Point mutations in an antibody Fv against a helix-turn-helix domain protein, one mutant at a time

The target is a helix-turn-helix domain protein from Eubacteriales.

Target sequence: MQEHNIFRAYRMKSGFTQCQLADLLDVDQTTISKWENGVAYPHVAVLLQFSRLVRADPRQLFDGIVKMERQKSRRSAM
Starting Fv, heavy chain then light, numbered sequentially along each chain: VH: EVQLVESGGGLVQPGGSLRLSCAASGFTSTKGIETWVRQAPGKGLEWVSVIIPKDDSNYADSVKGRFTISRHNSKNTLFLQMNSLRAEDTAVYYCARDDVYEDREVWGQGTTVTVSS VL: DIQMTQSPSSLSASVGDRVTITCRASQSIDSSLNWYQQKPGKAPKLLIFAASSLETGAPSRFSGSGSGTDFTLTISSLQPEDFATYYCQQSLSIFTTTFGQGTKLEIK

This is the structural model for those sequences.
Amino acid sequence: MQEHNIFRAYRMKSGFTQCQLADLLDVDQTTISKWENGVAYPHVAVLLQFSRLVRADPRQLFDGIVKMERQKSRRSAM
Amino acid sequence: EVQLVESGGGLVQPGGSLRLSCAASGFTSTKGIETWVRQAPGKGLEWVSVIIPKDDSNYADSVKGRFTISRHNSKNTLFLQMNSLRAEDTAVYYCARDDVYEDREVWGQGTTVTVSS
Amino acid sequence: DIQMTQSPSSLSASVGDRVTITCRASQSIDSSLNWYQQKPGKAPKLLIFAASSLETGAPSRFSGSGSGTDFTLTISSLQPEDFATYYCQQSLSIFTTTFGQGTKLEIK
């Protein structure tokens, strides 16, 4: 099963636990969990820091976030 | 200005040991992705070891069991303990660090290890 | 164990030339490919990460492309300061990275 959430996908591919990534980003582990459950999104500065740590192209991250939001909106619509 | 400075290199006989240090200065945080990379004379780059917060680490197969990466958080210093040294370990050893408070990856200038009879 | 093979091993070029260096992975690494520049007696310098993302401070004449197993570093107009050795590095996981053997770029 492929990862549906782009934050979880990149974190797991890079080999980080949520705790390790939280330490490197200087945020709480629960913040990472909220991103991976679609409850919240990082501010732009934190998103760029994330992209550097996991070696992700910022444009691909942005596109992935937009796709997640589109799918979330379609599920909410009846 | 951020800086990494390696030290502890030198001449050592086969089977000997050395401890390399990488002192970090000017960094906002003591947490980052910290790496040792080596380069034998006239050869390419070889990844040696990595350590991240909570002391999770890994090693290249060529050094596993002989080298140990560690760090001293309060001194913001990275170490590489090298045991059972071999001639093929002769190289310039670089430390490198990536963290969120710097806008680019930072490297030291290297320390030279020579393993020779 | 992911092996990285660079081509060519060396090349000569003139200032102003467009230069292309390739890197092939033994298995798919998606876009997890970095390019480094190293000048004699100096530490390596990261130029490109994630196959195509230019590192802060790297000149815009450098570009990267590719995904999967085949990757390219391009210098659009070679400058005197670009004579160096270039390394690709797979970084699919930060715990198991591998460098290519290097490509030496010399002035003709």

The structures here are computed models, and whether each change raised, lowered or preserved binding was also judged by computation, not measured.

1. The first mutant was heavy D99P + heavy Y101F + light L92F + light S93I, all in the third CDR loops. In the starting design, heavy Y101 hydrogen-bonded to target D26, light L92 packed against target K13, and heavy D99 and light S93 made only slight contact. Should the binder carry these four, its affinity for the target was predicted to fall sharply, so the starting design remained the incumbent. The model could not place the new side chains with confidence. Proline's rigidity may have disturbed the heavy loop, but nothing here separates the four.

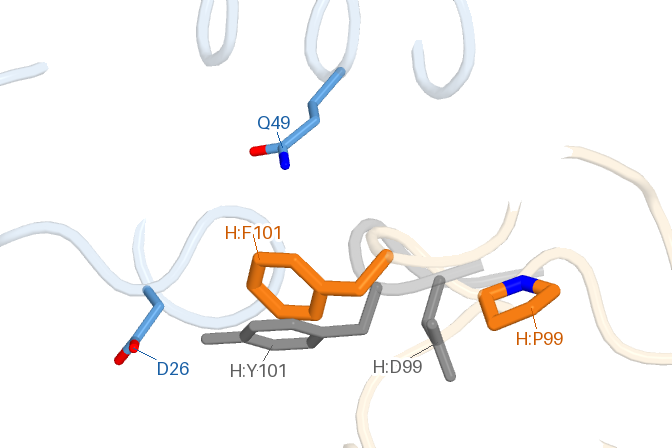
Heavy Y101F and D99P with target D26 and Q49; old side chains are gray, new ones orange and target residues blue. Here and below, any dashes link polar atoms that lie close in one sampled model; a bond that most other predictions lack is treated as absent in the text.

2. Next came heavy I52L + light F49Y. Heavy I52, in CDR-H2, packed on target F16 and Q20; light F49, a framework residue, packed on target R55. With both made, the binder was predicted to bind the target equally well, and the incumbent stayed. Both new residues kept their predecessors' contacts, probably because each swap preserved the character of the side chain: greasy for greasy, aromatic for aromatic.

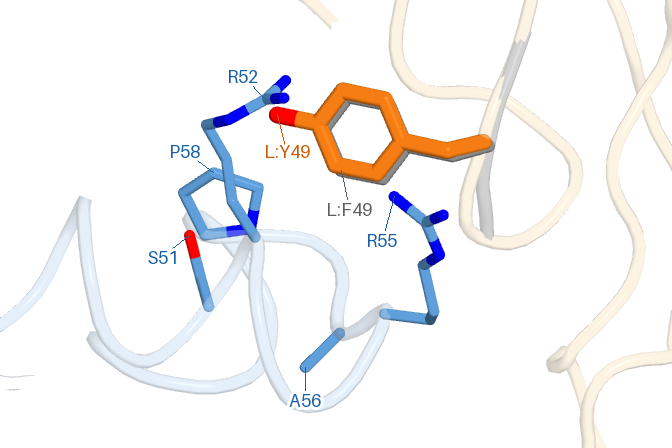
Light F49Y with target S51, R52, R55, A56 and P58.

3. This mutant combined heavy I52L + heavy R104D + light S91D + light S93N. Heavy I52 sat on target F16 and Q20, while the other three only grazed the target: heavy R104 at R52, light S91 at R55, light S93 at K13 and S14. Following these mutations, the binder was predicted to bind about as tightly as the incumbent, which was kept. Light D91 gained a salt bridge with target R55, as opposite charges would allow, but heavy K31 exchanged its D23 salt bridge for one with D26 and heavy V100 came off L25. Gains and losses may have cancelled.

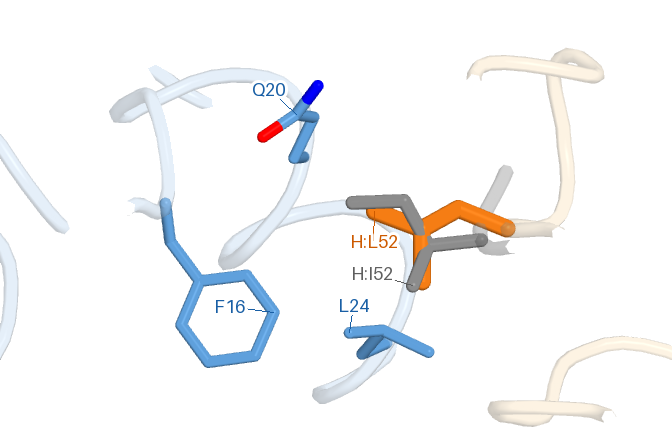
Heavy I52L with target F16, Q20 and L24.

4. Light S91R + light I94F changed two CDR-L3 positions. Light S91 was near target R55 without doing much there; light I94 packed on target F16. On the target, this was a probable wash by prediction, and neither mutation was carried forward. Light F94 still covered F16 and added G15, an aromatic ring being at home on that greasy patch. Light R91 hydrogen-bonded to the backbone of L53 but lay close to R55, where like charges should repel, which may have offset the gain.

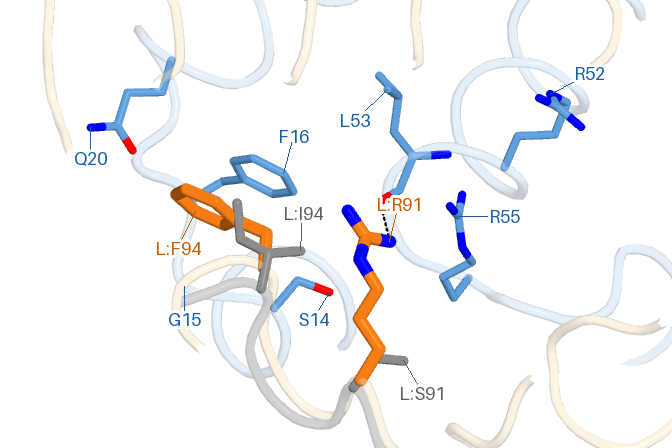
Light I94F and S91R with target S14, G15, F16, Q20, R52, L53 and R55.

5. The next mutant was heavy K31L + light N34I + light S52G + light L92P. Heavy K31, in CDR-H1, made a salt bridge with target D23, and light L92 packed on target K13; light N34 and S52 contributed little. The variant was predicted to keep its affinity, leaving the incumbent in place. Heavy L31 only brushed D23 and light P92 only brushed K13. The K31 salt bridge may therefore be worth little in this setting, though its loss was not tested alone.

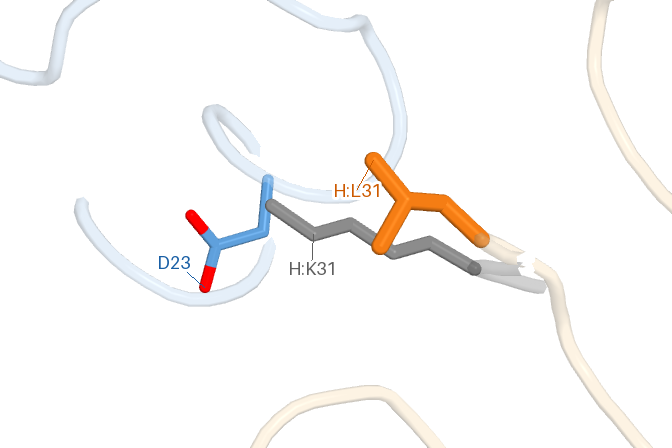
Heavy K31L with target D23.

6. Heavy Y101T + heavy R104H returned to CDR-H3, where heavy Y101 hydrogen-bonded to target D26 and heavy R104 grazed target R52. Should the binder carry both, its affinity was predicted to hold steady, and the incumbent did not change. Heavy T101 no longer made steady contact, and heavy H104 still just grazed R52. The shorter threonine apparently gave up the D26 hydrogen bond at little predicted cost.

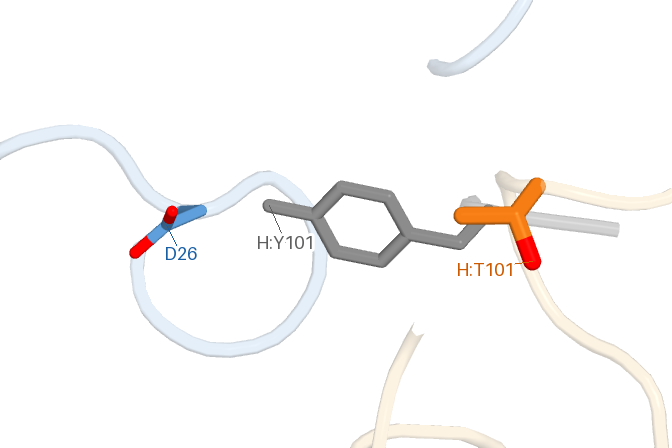
Heavy Y101T with target D26.

7. Heavy I52D + light S31D followed. Heavy I52 packed on target F16 and Q20; light S31, in CDR-L1, barely met target Q60. If both were made, the binder was predicted to bind much worse, so neither was kept. The model gave no trustworthy placement for either new residue. A charged aspartate is a poor replacement for a greasy side chain facing F16, which is the likelier cause, though the pair was not split.

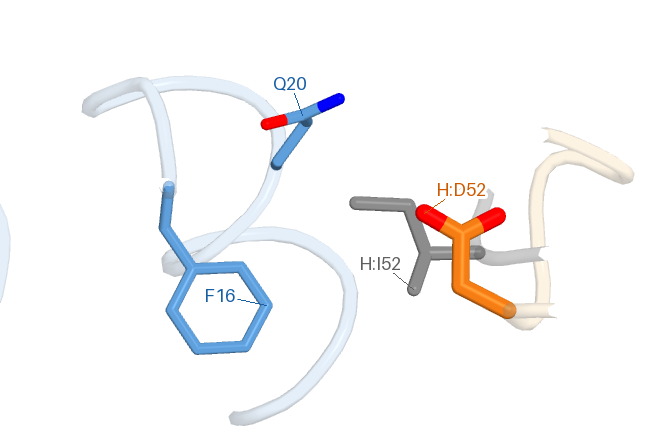
Heavy I52D with target F16 and Q20.

8. In heavy P53I + heavy R104K, heavy P53 of CDR-H2 packed on target D23 and L24, and heavy R104 lightly touched target R52. Following these mutations, the binder was predicted to bind less tightly, and the incumbent stood. Heavy I53 actually kept both of proline's contacts. The damage showed up next door: heavy K54 lost its salt bridge with D23 and heavy I33 came off L24, which may account for the drop.

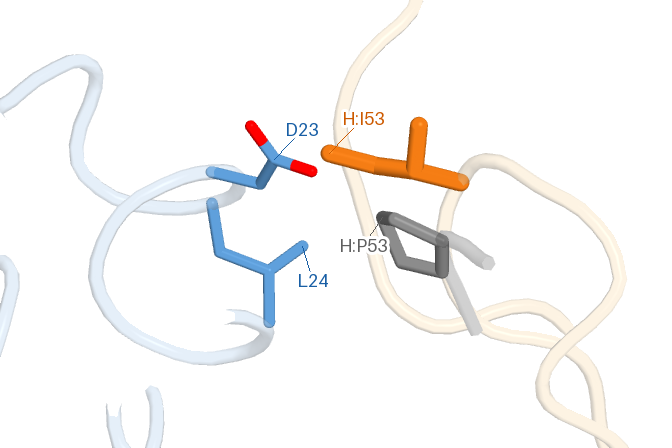
Heavy P53I with target D23 and L24.

9. Heavy P53S + heavy V100L changed the same proline together with heavy V100, a CDR-H3 residue packed on target L25, Q49 and L53, its backbone hydrogen-bonded to Q49. On the target: probable impairment, and the incumbent was retained. Heavy S53 made only weak contact with D23 and L24, and heavy L100 moved onto R52 while losing L25 and the backbone bond. Small, polar serine probably covers L24 less well than proline, but the V100L change may share the blame.

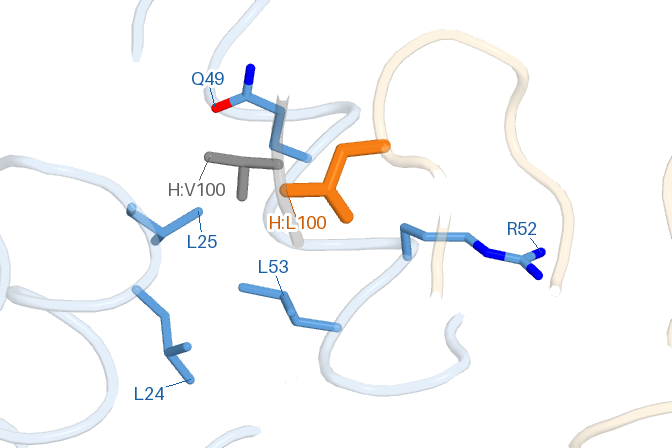
Heavy V100L with target L24, L25, Q49, R52 and L53.

10. Heavy D98L + light S93N came next. Heavy D98, in CDR-H3, formed salt bridges with target R52 and R55; light S93 made slight contact with target K13 and S14. This variant was predicted to gain affinity, so both mutations were carried forward as the new incumbent. Heavy L98 packed on R52, and the backbone of light I94 now hydrogen-bonded to the backbone of S14. Losing two salt bridges makes the gain surprising; leucine may pay less than aspartate for being shut away from water, but the contacts do not settle it.

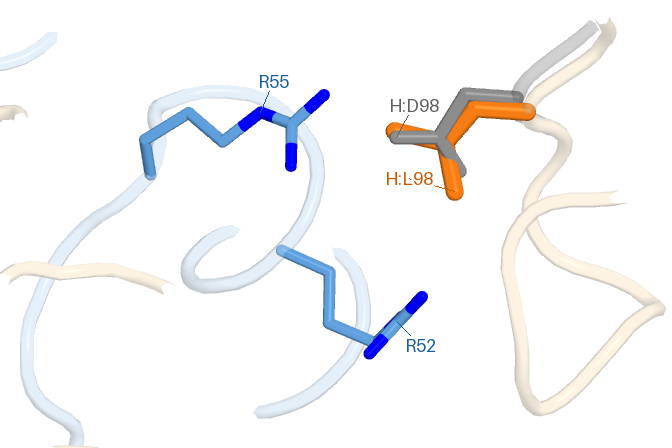
Heavy D98L with target R52 and R55.

11. On that background, heavy K31H + heavy I33Y altered CDR-H1. Heavy K31 now only skimmed target D23 and D26, while heavy I33 packed on target L24. Should the binder carry both, its affinity was predicted to fall a long way, and the incumbent held. Heavy H31 barely met D23, and heavy Y33 had only a weak touch on L24. The larger, more polar tyrosine probably suited the space beside L24 poorly, though K31H came with it.

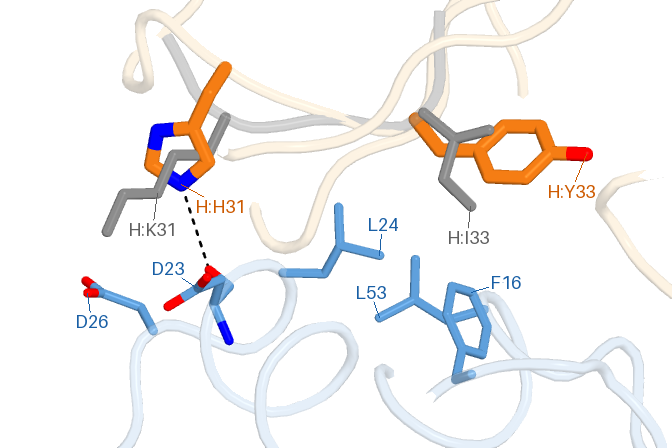
Heavy I33Y and K31H with target F16, D23, L24, D26 and L53.

12. Light S32A + light N34W + light S53T + light L92R spread across the three light-chain CDRs. Light L92 packed on target K13; light S32 and N34 skimmed R55, and light S53 skimmed D57 and P58. With all four made, the binder was predicted to bind equally well, so none was adopted. Light W34 packed on R55, but light R92 kept only a faint contact with K13, as expected of two positive charges. That trade may explain the level result.

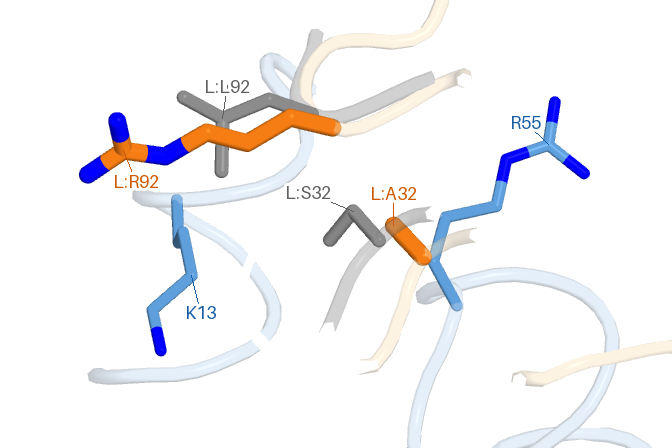
Light L92R and S32A with target K13 and R55.

13. Heavy I33K + light F95P was the next mutant. Heavy I33 packed on target L24 and light F95, in CDR-L3, on target G15. Following these mutations, the binder was predicted to bind far less tightly, and the incumbent remained. Heavy K33 only brushed F16 and L24, and light P95 lost steady contact altogether. A charged lysine gains little beside such greasy residues, but the loss of light F95 could matter as well.

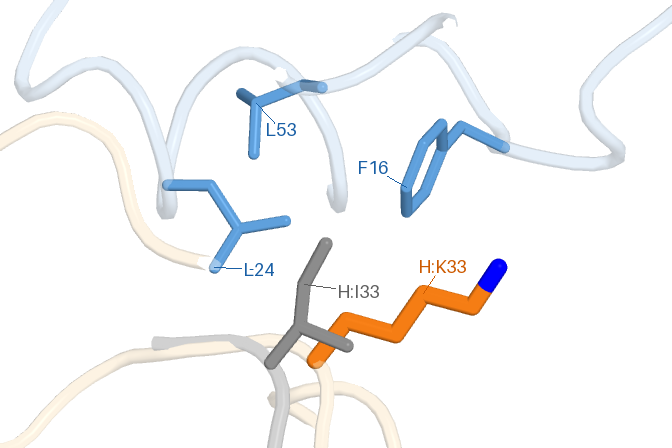
Heavy I33K with target F16, L24 and L53.

14. Heavy Y101S + heavy D103Y + light E55D + light I94N was tried next. Heavy Y101 hydrogen-bonded to target D26, light E55 made a salt bridge with R52, light I94 packed on F16, and heavy D103 grazed R52. On the target: probable impairment, with nothing carried forward. Heavy Y103 gained contacts with A45, L48, Q49 and R52, light D55 kept its salt bridge, and light N94 still reached S14 and F16. Polar asparagine may suit F16 less well than isoleucine, but four changes together leave the cause open.

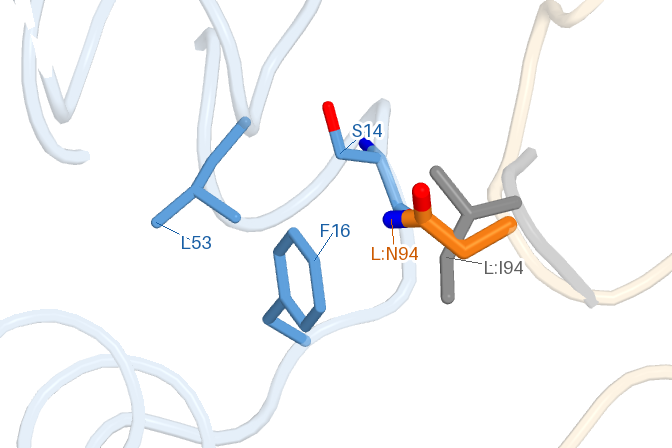
Light I94N with target S14, F16 and L53.

15. The mutant heavy K31R + heavy D56S + light S32E + light I94L followed. Heavy K31 skimmed target D23 and D26, heavy D56 of CDR-H2 hydrogen-bonded to Q20, light S32 skimmed R55, and light I94 packed on F16. The variant was predicted to lose affinity, and the incumbent survived. Yet heavy R31 formed salt bridges with D23 and D26, light E32 formed one with K13, and the contacts of the other two persisted. The contacts do not explain the drop.

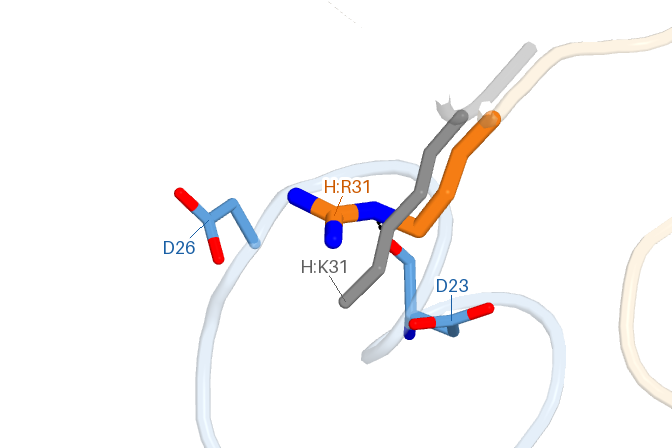
Heavy K31R with target D23 and D26.

16. Heavy D56A + heavy Y101K removed two hydrogen-bonding side chains, heavy D56 from target Q20 and heavy Y101 from target D26. Should the binder carry both, its affinity was predicted to rise, and both joined the incumbent. Heavy A56 and K101 made only light contact, the latter with L25, D26 and Q49, while heavy K31 regained its salt bridge with D23. A positive lysine near negative D26 is plausibly favorable, but the two mutations were not separated.

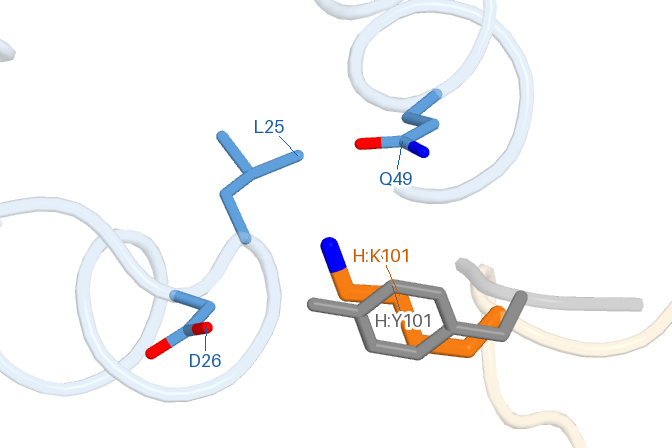
Heavy Y101K with target L25, D26 and Q49.

17. Light S32A + light S53Q + light S91D + light I94V was built on that mutant. Light S32 hydrogen-bonded to the backbone of target R55, light S91 hydrogen-bonded to R55 and packed on it, light I94 packed on F16 and R55, and light S53 touched P58. With all four made, the binder was predicted to bind better, and all four were kept. Light D91 formed a salt bridge with R55, light A32 packed on R55, light Q53 packed on P58, and light V94 stayed on F16. Opposite charges at D91 and R55 probably helped, though the same salt bridge in the third mutant brought no predicted gain.

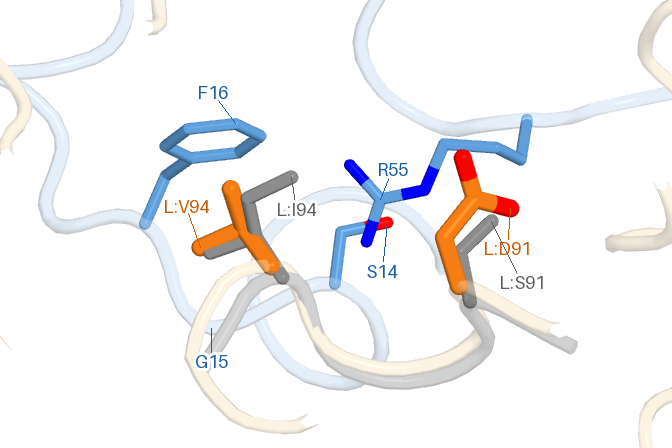
Light I94V and S91D with target S14, G15, F16 and R55.

This last mutant was the best overall, predicted to bind far better than the starting design. It carries heavy D56A, D98L and Y101K, and light S32A, S53Q, S91D, S93N and I94V.

Final Fv, heavy chain then light: VH: EVQLVESGGGLVQPGGSLRLSCAASGFTSTKGIETWVRQAPGKGLEWVSVIIPKDASNYADSVKGRFTISRHNSKNTLFLQMNSLRAEDTAVYYCARLDVKEDREVWGQGTTVTVSS VL: DIQMTQSPSSLSASVGDRVTITCRASQSIDSALNWYQQKPGKAPKLLIFAASQLETGAPSRFSGSGSGTDFTLTISSLQPEDFATYYCQQDLNVFTTTFGQGTKLEIK

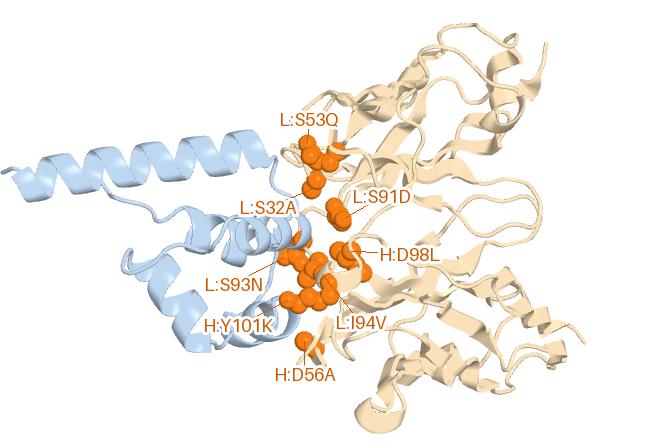
The whole final complex, target pale blue and binder pale orange, with side chains that differ from the start as orange spheres.

What does this target want from a binder? The predictions favor greasy side chains at heavy 33 and 52, facing target F16 and L24. Isoleucine served at both and leucine was tolerated at 52, while the mutants with a charge at either position, or tyrosine at 33, fell far behind. Heavy P53 and V100 are best left alone, since every mutant that changed them was predicted to be worse. Light 94 should stay greasy against F16: valine was in the best design and phenylalanine was tolerated, but leucine came with a loss, so size or its companions may matter.

Around target R52 and R55, the final model uses light E55 and D91 as acidic partners, yet acid is not needed everywhere: heavy L98 replaced an aspartate in a better mutant. Near D23 and D26, lysine at heavy 31 and 101 fits the charge, although more salt bridges did not guarantee a better prediction. Proline in the CDR3 loops deserves caution, as heavy D99P and light F95P both appeared in much weaker mutants, though light L92P did not. Most mutations were tested in company, so these are leanings, not isolated effects.